Mutational analysis of an antibody Fv designed against rubrerythrin

The starting design is an antibody Fv that sits across a largely helical face of rubrerythrin from Nitrosopumilus sp. Its structures and all effects on binding are computed estimates, untested by experiment.

Target sequence: MSESSPLNNNEYNILKALGIESEFLHDAIETYKRDAQNDNRNDLVQLWDKIKSDKQNHVSMLKDALKQMYKQA

Starting design: VH: QVQLQESGPGLVKPSQTLSLSCTVSGGSYSPHRSLDSWIRQYPGKGLEWIGYIFLLEITNYNPSLKSRITISQHTSENQFSLKLNSVTVADTAVYYCARLTLSDTNRGAFDIWGQGTMVTVSS VL: QSVLTQPPSASGSPGQSVTISCTGTSSDVGRSNSVSWYQHHPGKAPKLIISEVSKRPSGVPDRFSGSKSGNTASLTVSGLQAEDEAEYYCSSVGRNFHWVFGGGTKLTVL

Predicted complex (target, then binder):
């Protein structure tokens, strides 16, 4: 096979990573935070808030990378 | 299972804007992995990729059409749309909406298609 | 105009095998890990029959197979049946996640 990466991999990798980060943010994190709240675990509520903030930053970074790639195209 | 259905006018006059909608129904959605796309087929010819939209309104358009295309997502209504400005007779085609569901085993194939809608550009 | 070159037609008798070629360049088929094939009966939605060069989606009969060598991808339909009579399109995705398609091949079952 070719020694170099397929031409479509860079965009695929970023799009898939965006999807994974977004899925956690929209489908999981509010449930996890609610469960922690319902169990009076303020330490876990704080954990989920921090993780949410970090993942929102990752989404922003990935989106910006795509914008730069498509602007160069 | 997930189904796509195009809707819009079948006849558009030259210089006007072609507006199409695609309704997504059925099955479980995974909007976080879906590239919602438009593809067209010229009469008696092959297929041409128009563009896609992904989460966060990330779009990617065919360079030959880029100046005239807007693809938009209306997720609360399970729809996405195509606007193509300043149409001419050359834009006469069957327009398909299609979905690419990203996965470890799908890196570039449109796994779900609508039935297509014929759009004629004529005076 | 199609970027990928396919023969305009192909034919075979029931039970035989037919191979349809799809020739591109190193900028598409040659350096893409996603060459796909679609079956299109007129008036219906196109159907994905091969993805990732050689993978069959669930529900696609194993008489459909795909391969690639250099800049040419191939679809083989073995054990031809009447319902295989359709148009077949190849596609490749490459740099910037842009798609190109073949012009289509009309397969006739004799």
């Amino acid at each position: 096979m070719s020694e170099s990466s397929p031409l479509n991999n860079n965009e695929y990798n970023i799009l898939k990573a965006l999807g994974i980060e977004s899925e956690f943010l929209h489908d999981a994190i509010e449930t996890y935070k609610r469960d922690a709240q319902n169990d009076n675990r303020n330490d876990l509520v704080q954990l989920w808030d921090k993780i949410k903030s970090d993942k929102q930053n990752h989404v922003s970074m990935l989106k910006d990378a795509l914008k730069q790639m498509y602007k160069q195209a | 299972q997930v189904q796509l259905q195009e809707s819009g006018p079948g006849l558009v006059k030259p210089s006007q804007t072609l507006s199409l909608s695609c309704t997504v129904s059925g099955g479980s959605y995974s909007p976080h992995r879906s590239l919602d796309s438009w593809i067209r087929q010229y009469p008696g010819k092959g297929l041409e990729w128009i563009g896609y939209i992904f989460l966060l309104e990330i779009t990617n358009y065919n360079p030959s059409l880029k100046s005239r295309i807007t693809i938009s997502q209306h997720t609360s209504e399970n729809q996405f749309s195509l606007k193509l400005n300043s149409v001419t007779v050359a834009d006469t085609a069957v327009y398909y909406c299609a979905r690419l569901t990203l996965s470890d085993t799908n890196r570039g194939a449109f796994d779900i298609w609508g039935q297509g809608t014929m759009v004629t550009v004529s005076s | 105009q199609s970027v990928l070159t396919q023969p305009p037609s192909a034919s075979g008798s029931p039970g035989q095998s037919v191979t349809i070629s799809c020739t591109g360049t190193s900028s598409d088929v040659g350096r893409s890990n996603s060459v796909s094939w679609y079956q299109h009966h007129p008036g219906k939605a196109p159907k994905l029959i091969i993805s990732e060069v050689s993978k069959r989606p669930s529900g696609v009969p194993d008489r459909f197979s795909g391969s690639k060598s250099g800049n040419t991808a191939s679809l083989t339909v073995s054990g031809l049946q009447a319902e295989d009579e359709a148009e077949y399109y190849c596609s490749s995705v490459g740099r910037n996640f842009h798609w190109v398609f073949g012009g289509g091949t009309k397969l006739t079952v004799l």

Numbering is sequential along each chain. Binder residues are labeled VH or VL, and unlabeled residues belong to the target. CDR-H1 lies over the helical stretch from Gly19 to His26, while CDR-H2 spans Leu15, Ser22, Lys63, Leu66 and Tyr70. CDR-H3 covers Tyr12, with VH Asp104 forming a salt bridge to Lys16. VL meets the N-terminal loop and the start of the following helix. Each step mutates the incumbent, the best design so far, and is compared with it.

Introducing VL Trp99Arg in step 1 raises predicted affinity. The CDR-L3 tryptophan has no persistent target contact, whereas arginine forms a salt bridge with Glu11, and this charge pairing probably explains the gain. Nearby, Glu11 exchanges a hydrogen bond with the VL Asn96 backbone for one with VH Tyr52. The variant becomes the incumbent.

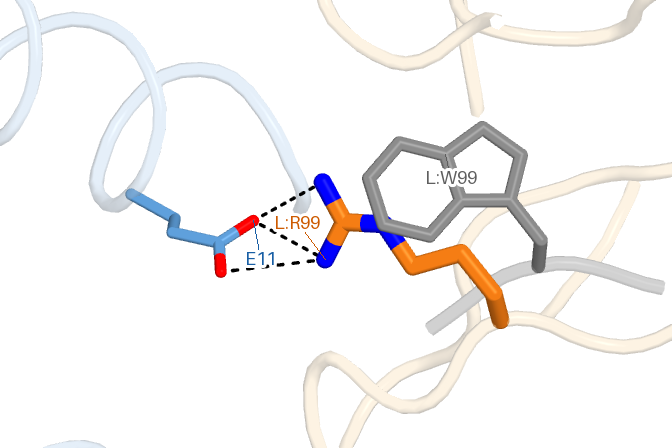
VL Trp99Arg beside Glu11, with the old side chain in gray, the new one in orange and the target in blue. The close-ups each come from a single predicted structure, whose polar contacts are dashed; the text goes by what most predictions agree on, which may be fewer bonds.

Step 2, VH Leu55Ile, gives predicted parity. The CDR-H2 leucine touches Leu18 and Ser22, while isoleucine keeps only Leu18. New contacts elsewhere, including VH Leu35 with Leu15, may offset the difference. The incumbent stands.

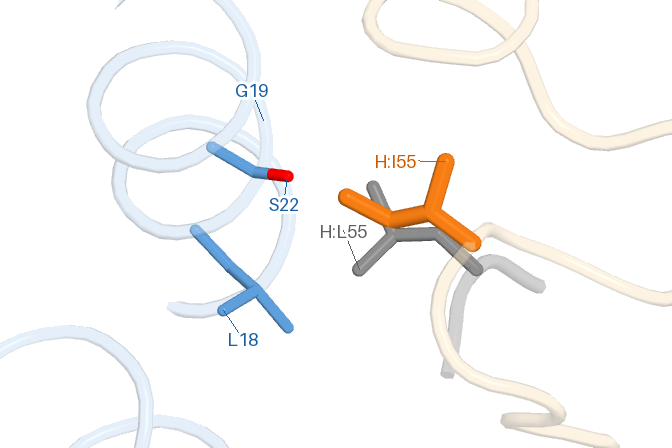
VH Leu55Ile with Leu18, Gly19 and Ser22.

The step 3 variant, VH Phe54Asp with VH Asn106Ser, will presumably bind far more weakly than the incumbent and is discarded. It cannot be placed reliably on the target. VH Phe54 had rested against Leu15 and Leu18, while VH Asn106 only grazed Tyr12. A carboxylate facing leucines is the likelier cause, although neither mutation is isolated.

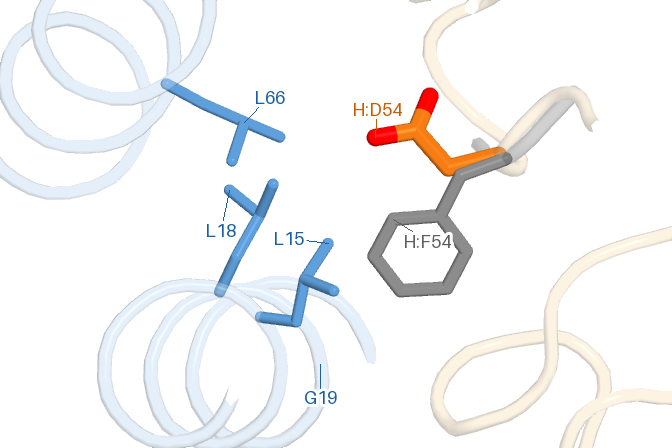
VH Phe54Asp with Leu15, Leu18, Gly19 and Leu66.

Applied in step 4, VH Asn60His and VH Ser103Gly are together neutral for predicted binding. Histidine lies against Tyr70 as asparagine did. VH position 103 hydrogen-bonds to Tyr12 through its backbone, which glycine can also do. VL Arg31 loses its hold on Leu7, while VH Leu35 gains contact with Leu15. Neither mutation is kept.

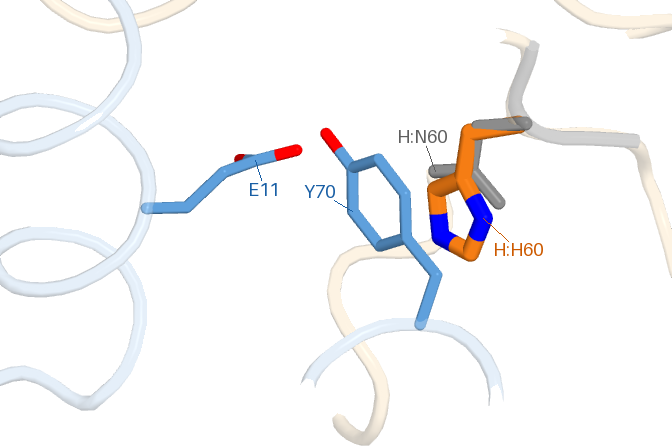
VH Asn60His with Glu11 and Tyr70.

Introducing VH His32Lys and VH Arg107Ser in step 5 sharply lowers predicted affinity, and both are dropped. No dependable binding geometry emerges. The histidine had covered Gly19, Ser22, Glu23 and His26, and the arginine had lain along Tyr12 while hydrogen-bonding to Asn9. Flexible lysine may replace a flat ring poorly, and serine is probably too short to stand in for arginine.

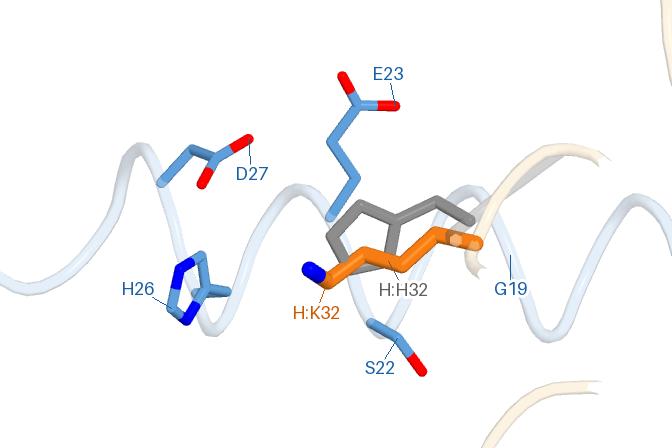
VH His32Lys with Gly19, Ser22, Glu23, His26 and Asp27.

Step 6, VH Ile58Leu with VH Arg107Ser, gives a large predicted loss and is rejected. The complex again cannot be modeled with confidence. VH Ile58 had nestled among Lys63, Leu66 and Tyr70, where leucine would change shape but preserve hydrophobicity. Suspicion falls on VH Arg107Ser, shared with the previous step, though it is never tested alone.

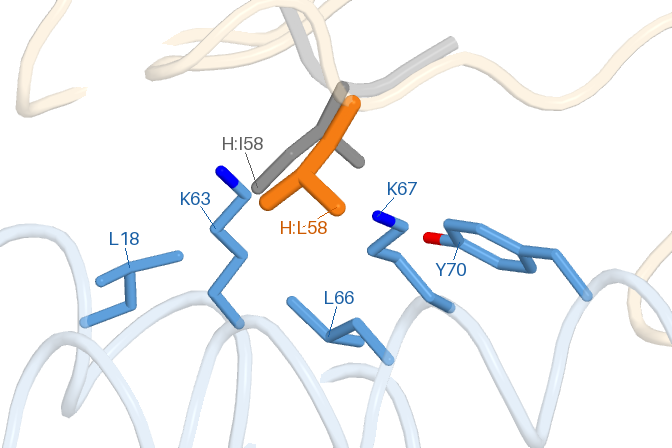
VH Ile58Leu with Leu18, Lys63, Leu66, Lys67 and Tyr70.

The VH Asn60Pro variant of step 7 is expected to bind more weakly and is set aside. Proline still touches Tyr70, so the contacts do not explain the loss. Its constrained backbone and missing amide hydrogen may disturb the end of CDR-H2.

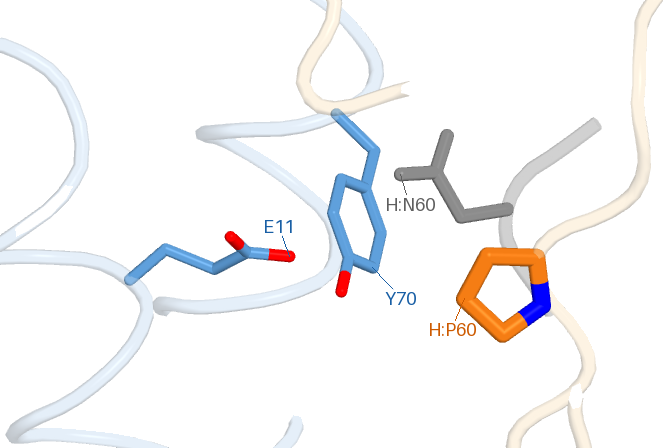
VH Asn60Pro with Glu11 and Tyr70.

In step 8, VH Leu56Ile with VH Asn106Pro is binding-neutral in the model. The former contacts with Lys63 and, marginally, Tyr12 disappear, and neither new residue engages the target steadily. VH Glu57 instead forms a salt bridge with Lys63, and VH Arg107 shifts its hydrogen bond from Asn9 to Asn13. This rearrangement may compensate, and the incumbent is unchanged.

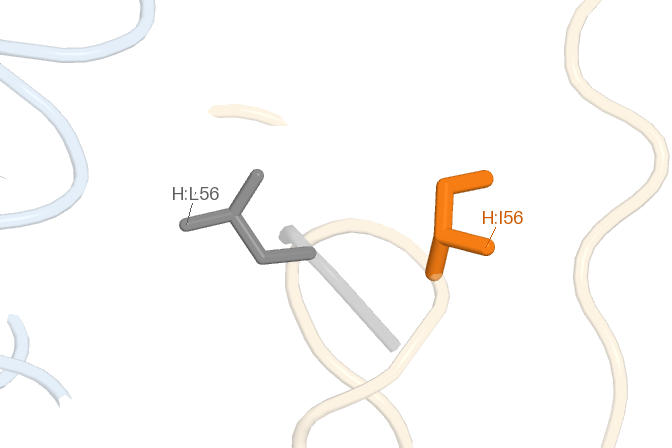
VH Leu56Ile, with the old binder superimposed on the new pose and no target residue near enough to draw.

Introducing VH His32Tyr in step 9 increases predicted affinity. Both rings cover Gly19, Ser22, Glu23 and His26, so the contacts alone do not account for the gain. The larger ring may fill the space better over Gly19, where the absence of a side chain exposes the helix surface. The mutation is carried forward.

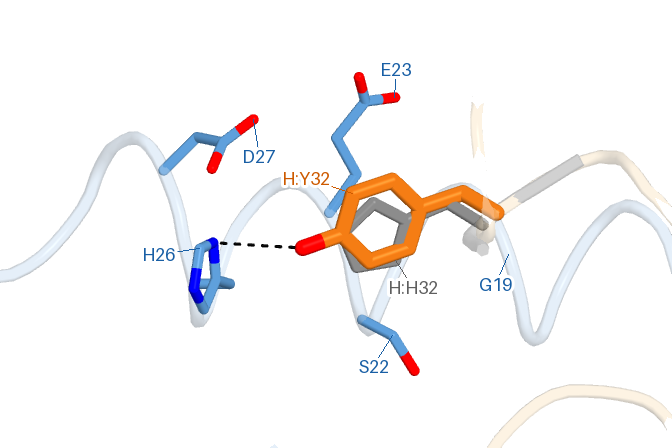
VH His32Tyr with Gly19, Ser22, Glu23, His26 and Asp27.

Step 10, VH Leu56Tyr with VH Asn60His, gives a predicted gain, and both enter the incumbent. Where leucine touched only Lys63, tyrosine also reaches Leu18, Ser22 and Val59, and hydrogen-bonds to Ser22 and His26. Its ring suits the nonpolar surface and its hydroxyl the polar edge. Histidine simply preserves the Tyr70 contact, making tyrosine the more plausible contributor, although it is not isolated.

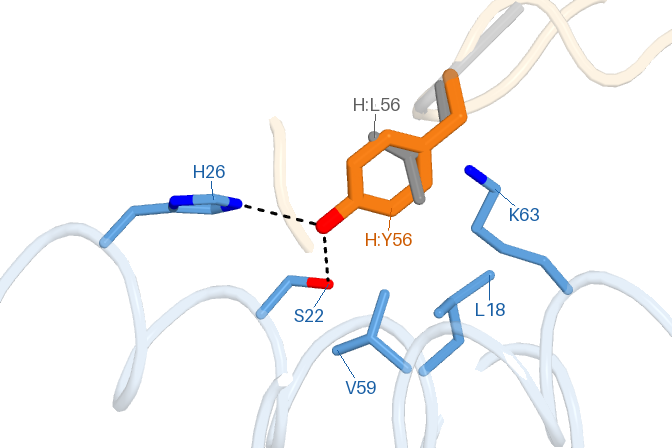
VH Leu56Tyr with Leu18, Ser22, His26, Val59 and Lys63.

The VL Ser34Arg variant of step 11 will presumably bind on par with the incumbent. The CDR-L1 serine only brushes Asn8, whereas arginine hydrogen-bonds to Asn9 and lies against Tyr12. However, VH Arg107 loses its own bond to Asn9, and VL Asn33 one to Asn8. The new arginine seems to trade interactions with its neighbors, and it is not adopted.

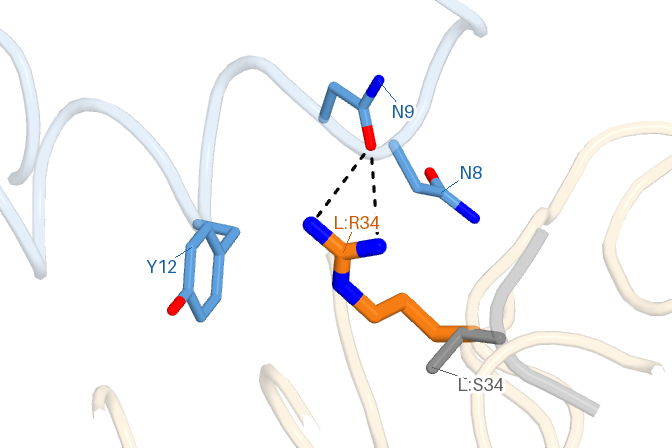
VL Ser34Arg with Asn8, Asn9 and Tyr12.

Applied in step 12, VH Phe54Trp and VL Arg31Ile disfavor predicted binding. Tryptophan keeps Leu15 and Leu18 and adds Gly19 and Leu66. Isoleucine gives up the arginine's side-chain and backbone contacts with Leu7, making a backbone hydrogen bond to Asn8 instead, and VL Asn33 leaves Pro6. A looser grip on the N-terminal loop or crowding by the indole could be responsible. Both mutations are discarded.

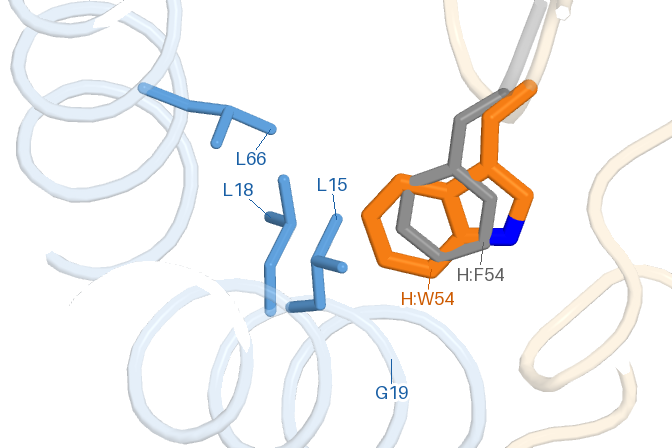
VH Phe54Trp with Leu15, Leu18, Gly19 and Leu66.

Introducing VH Thr59Met and VH Arg107Asn in step 13 lowers predicted affinity, and neither is retained. Methionine, like threonine, only skims Tyr70. Asparagine touches and hydrogen-bonds to Tyr12 but lacks the arginine's bond to Asn9. Shorter reach or lost charge may matter here, though the two mutations cannot be separated.

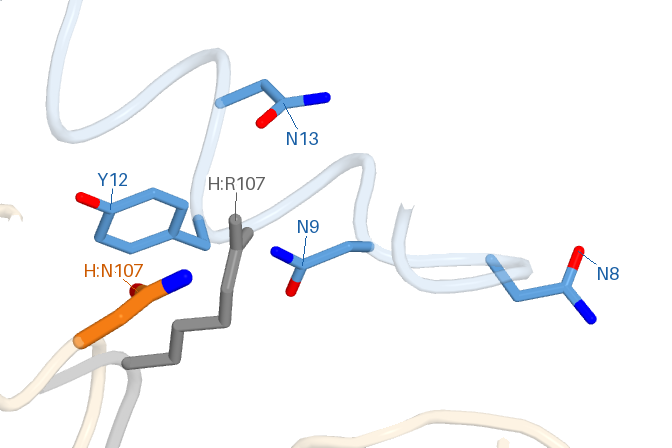
VH Arg107Asn with Asn8, Asn9, Tyr12 and Asn13.

Step 14, VL Ser27Thr, yields predicted parity. The serine is in marginal contact with Leu7, and threonine has no lasting partner, consistent with a peripheral position. The hydrogen bond from VH Tyr52 to Tyr70 also lapses without evident cost. The incumbent remains.

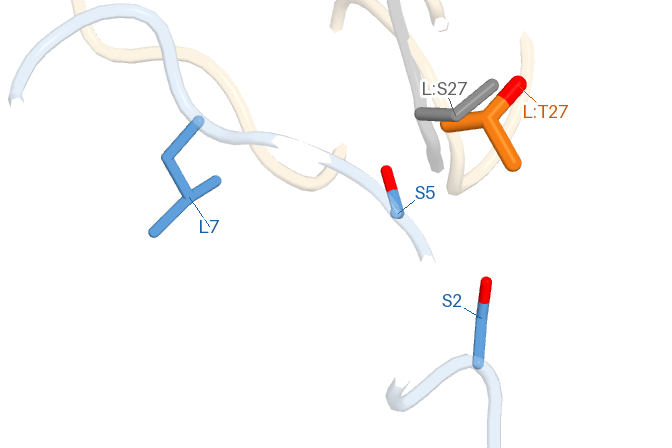
VL Ser27Thr with Ser2, Ser5 and Leu7.

The step 15 variant, VH Tyr52His with VL Phe97Thr, is expected to bind more strongly and becomes the incumbent. Histidine keeps the hydrogen bond to Tyr70 but not that to Glu11. Threonine retains Glu11 and Met69 while exchanging Asn8 for Tyr70. Elsewhere, VL Arg31 bonds to Ser4 and the VL Asn33 backbone to Asn8. The smaller side chains may let VL settle better against the target, but neither can be credited individually.

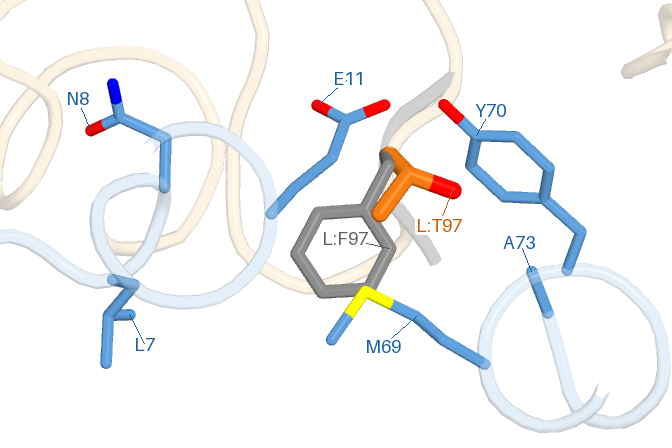
VL Phe97Thr with Leu7, Asn8, Glu11, Met69, Tyr70 and Ala73.

Applied in step 16, VH Tyr32Phe and VH Arg107Phe weaken predicted binding and are rejected. In the incumbent, VH Tyr32 now also hydrogen-bonds to Asp27. Phenylalanine covers the same stretch from Gly19 to His26 but loses Asp27. VH Phe107 stays against Tyr12 without bonding to Asn9, and hydrogen bonds from VH Tyr56 and VL Arg31 also disappear. Ring contact alone seems insufficient at one or both mutated positions.

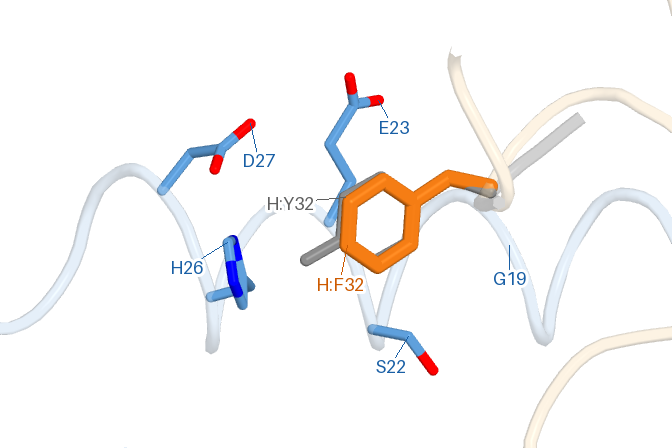
VH Tyr32Phe with Gly19, Ser22, Glu23, His26 and Asp27.

The best design overall is the step 15 variant, predicted to bind far better than the start through a confidently modeled interface. It carries VH His32Tyr, Tyr52His, Leu56Tyr and Asn60His, together with VL Phe97Thr and Trp99Arg.

Final design: VH: QVQLQESGPGLVKPSQTLSLSCTVSGGSYSPYRSLDSWIRQYPGKGLEWIGHIFLYEITHYNPSLKSRITISQHTSENQFSLKLNSVTVADTAVYYCARLTLSDTNRGAFDIWGQGTMVTVSS VL: QSVLTQPPSASGSPGQSVTISCTGTSSDVGRSNSVSWYQHHPGKAPKLIISEVSKRPSGVPDRFSGSKSGNTASLTVSGLQAEDEAEYYCSSVGRNTHRVFGGGTKLTVL

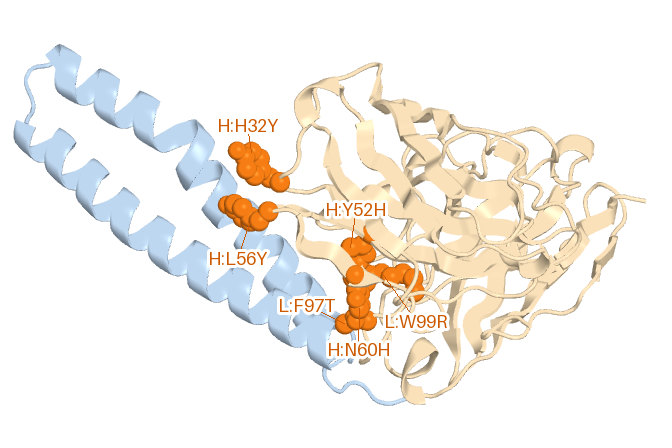
The final complex, with the target in pale blue, the binder in pale orange and side chains that differ from the start as orange spheres.

The predictions favor a hydrophobic center bordered by polar and charged contacts. VH Leu35, Phe54, Leu55 and Leu102 cover Leu15 and Leu18, while VH Ile58 meets Leu66 and its neighbors. Tyrosine is preferred at VH 32 and 56, offering a ring for the helical surface and a hydroxyl for Asp27 or for Ser22 and His26. Arginine suits VL 99, opposite Glu11, and VH Arg33 and Asp104 pair with Glu23 and Lys16. Near Tyr70, the favored combination is histidine at VH 52 and 60 with threonine at VL 97. VL Arg31 and Asn33 hold the N-terminal loop.

The models also favor keeping VH Arg107 against Tyr12, since every variant replacing it fares worse, although always with a second mutation. Proline at VH 60 is disfavored on its own. Evidence from paired mutations argues more tentatively against aspartate or tryptophan at VH 54, lysine or phenylalanine at VH 32, and isoleucine at VL 31.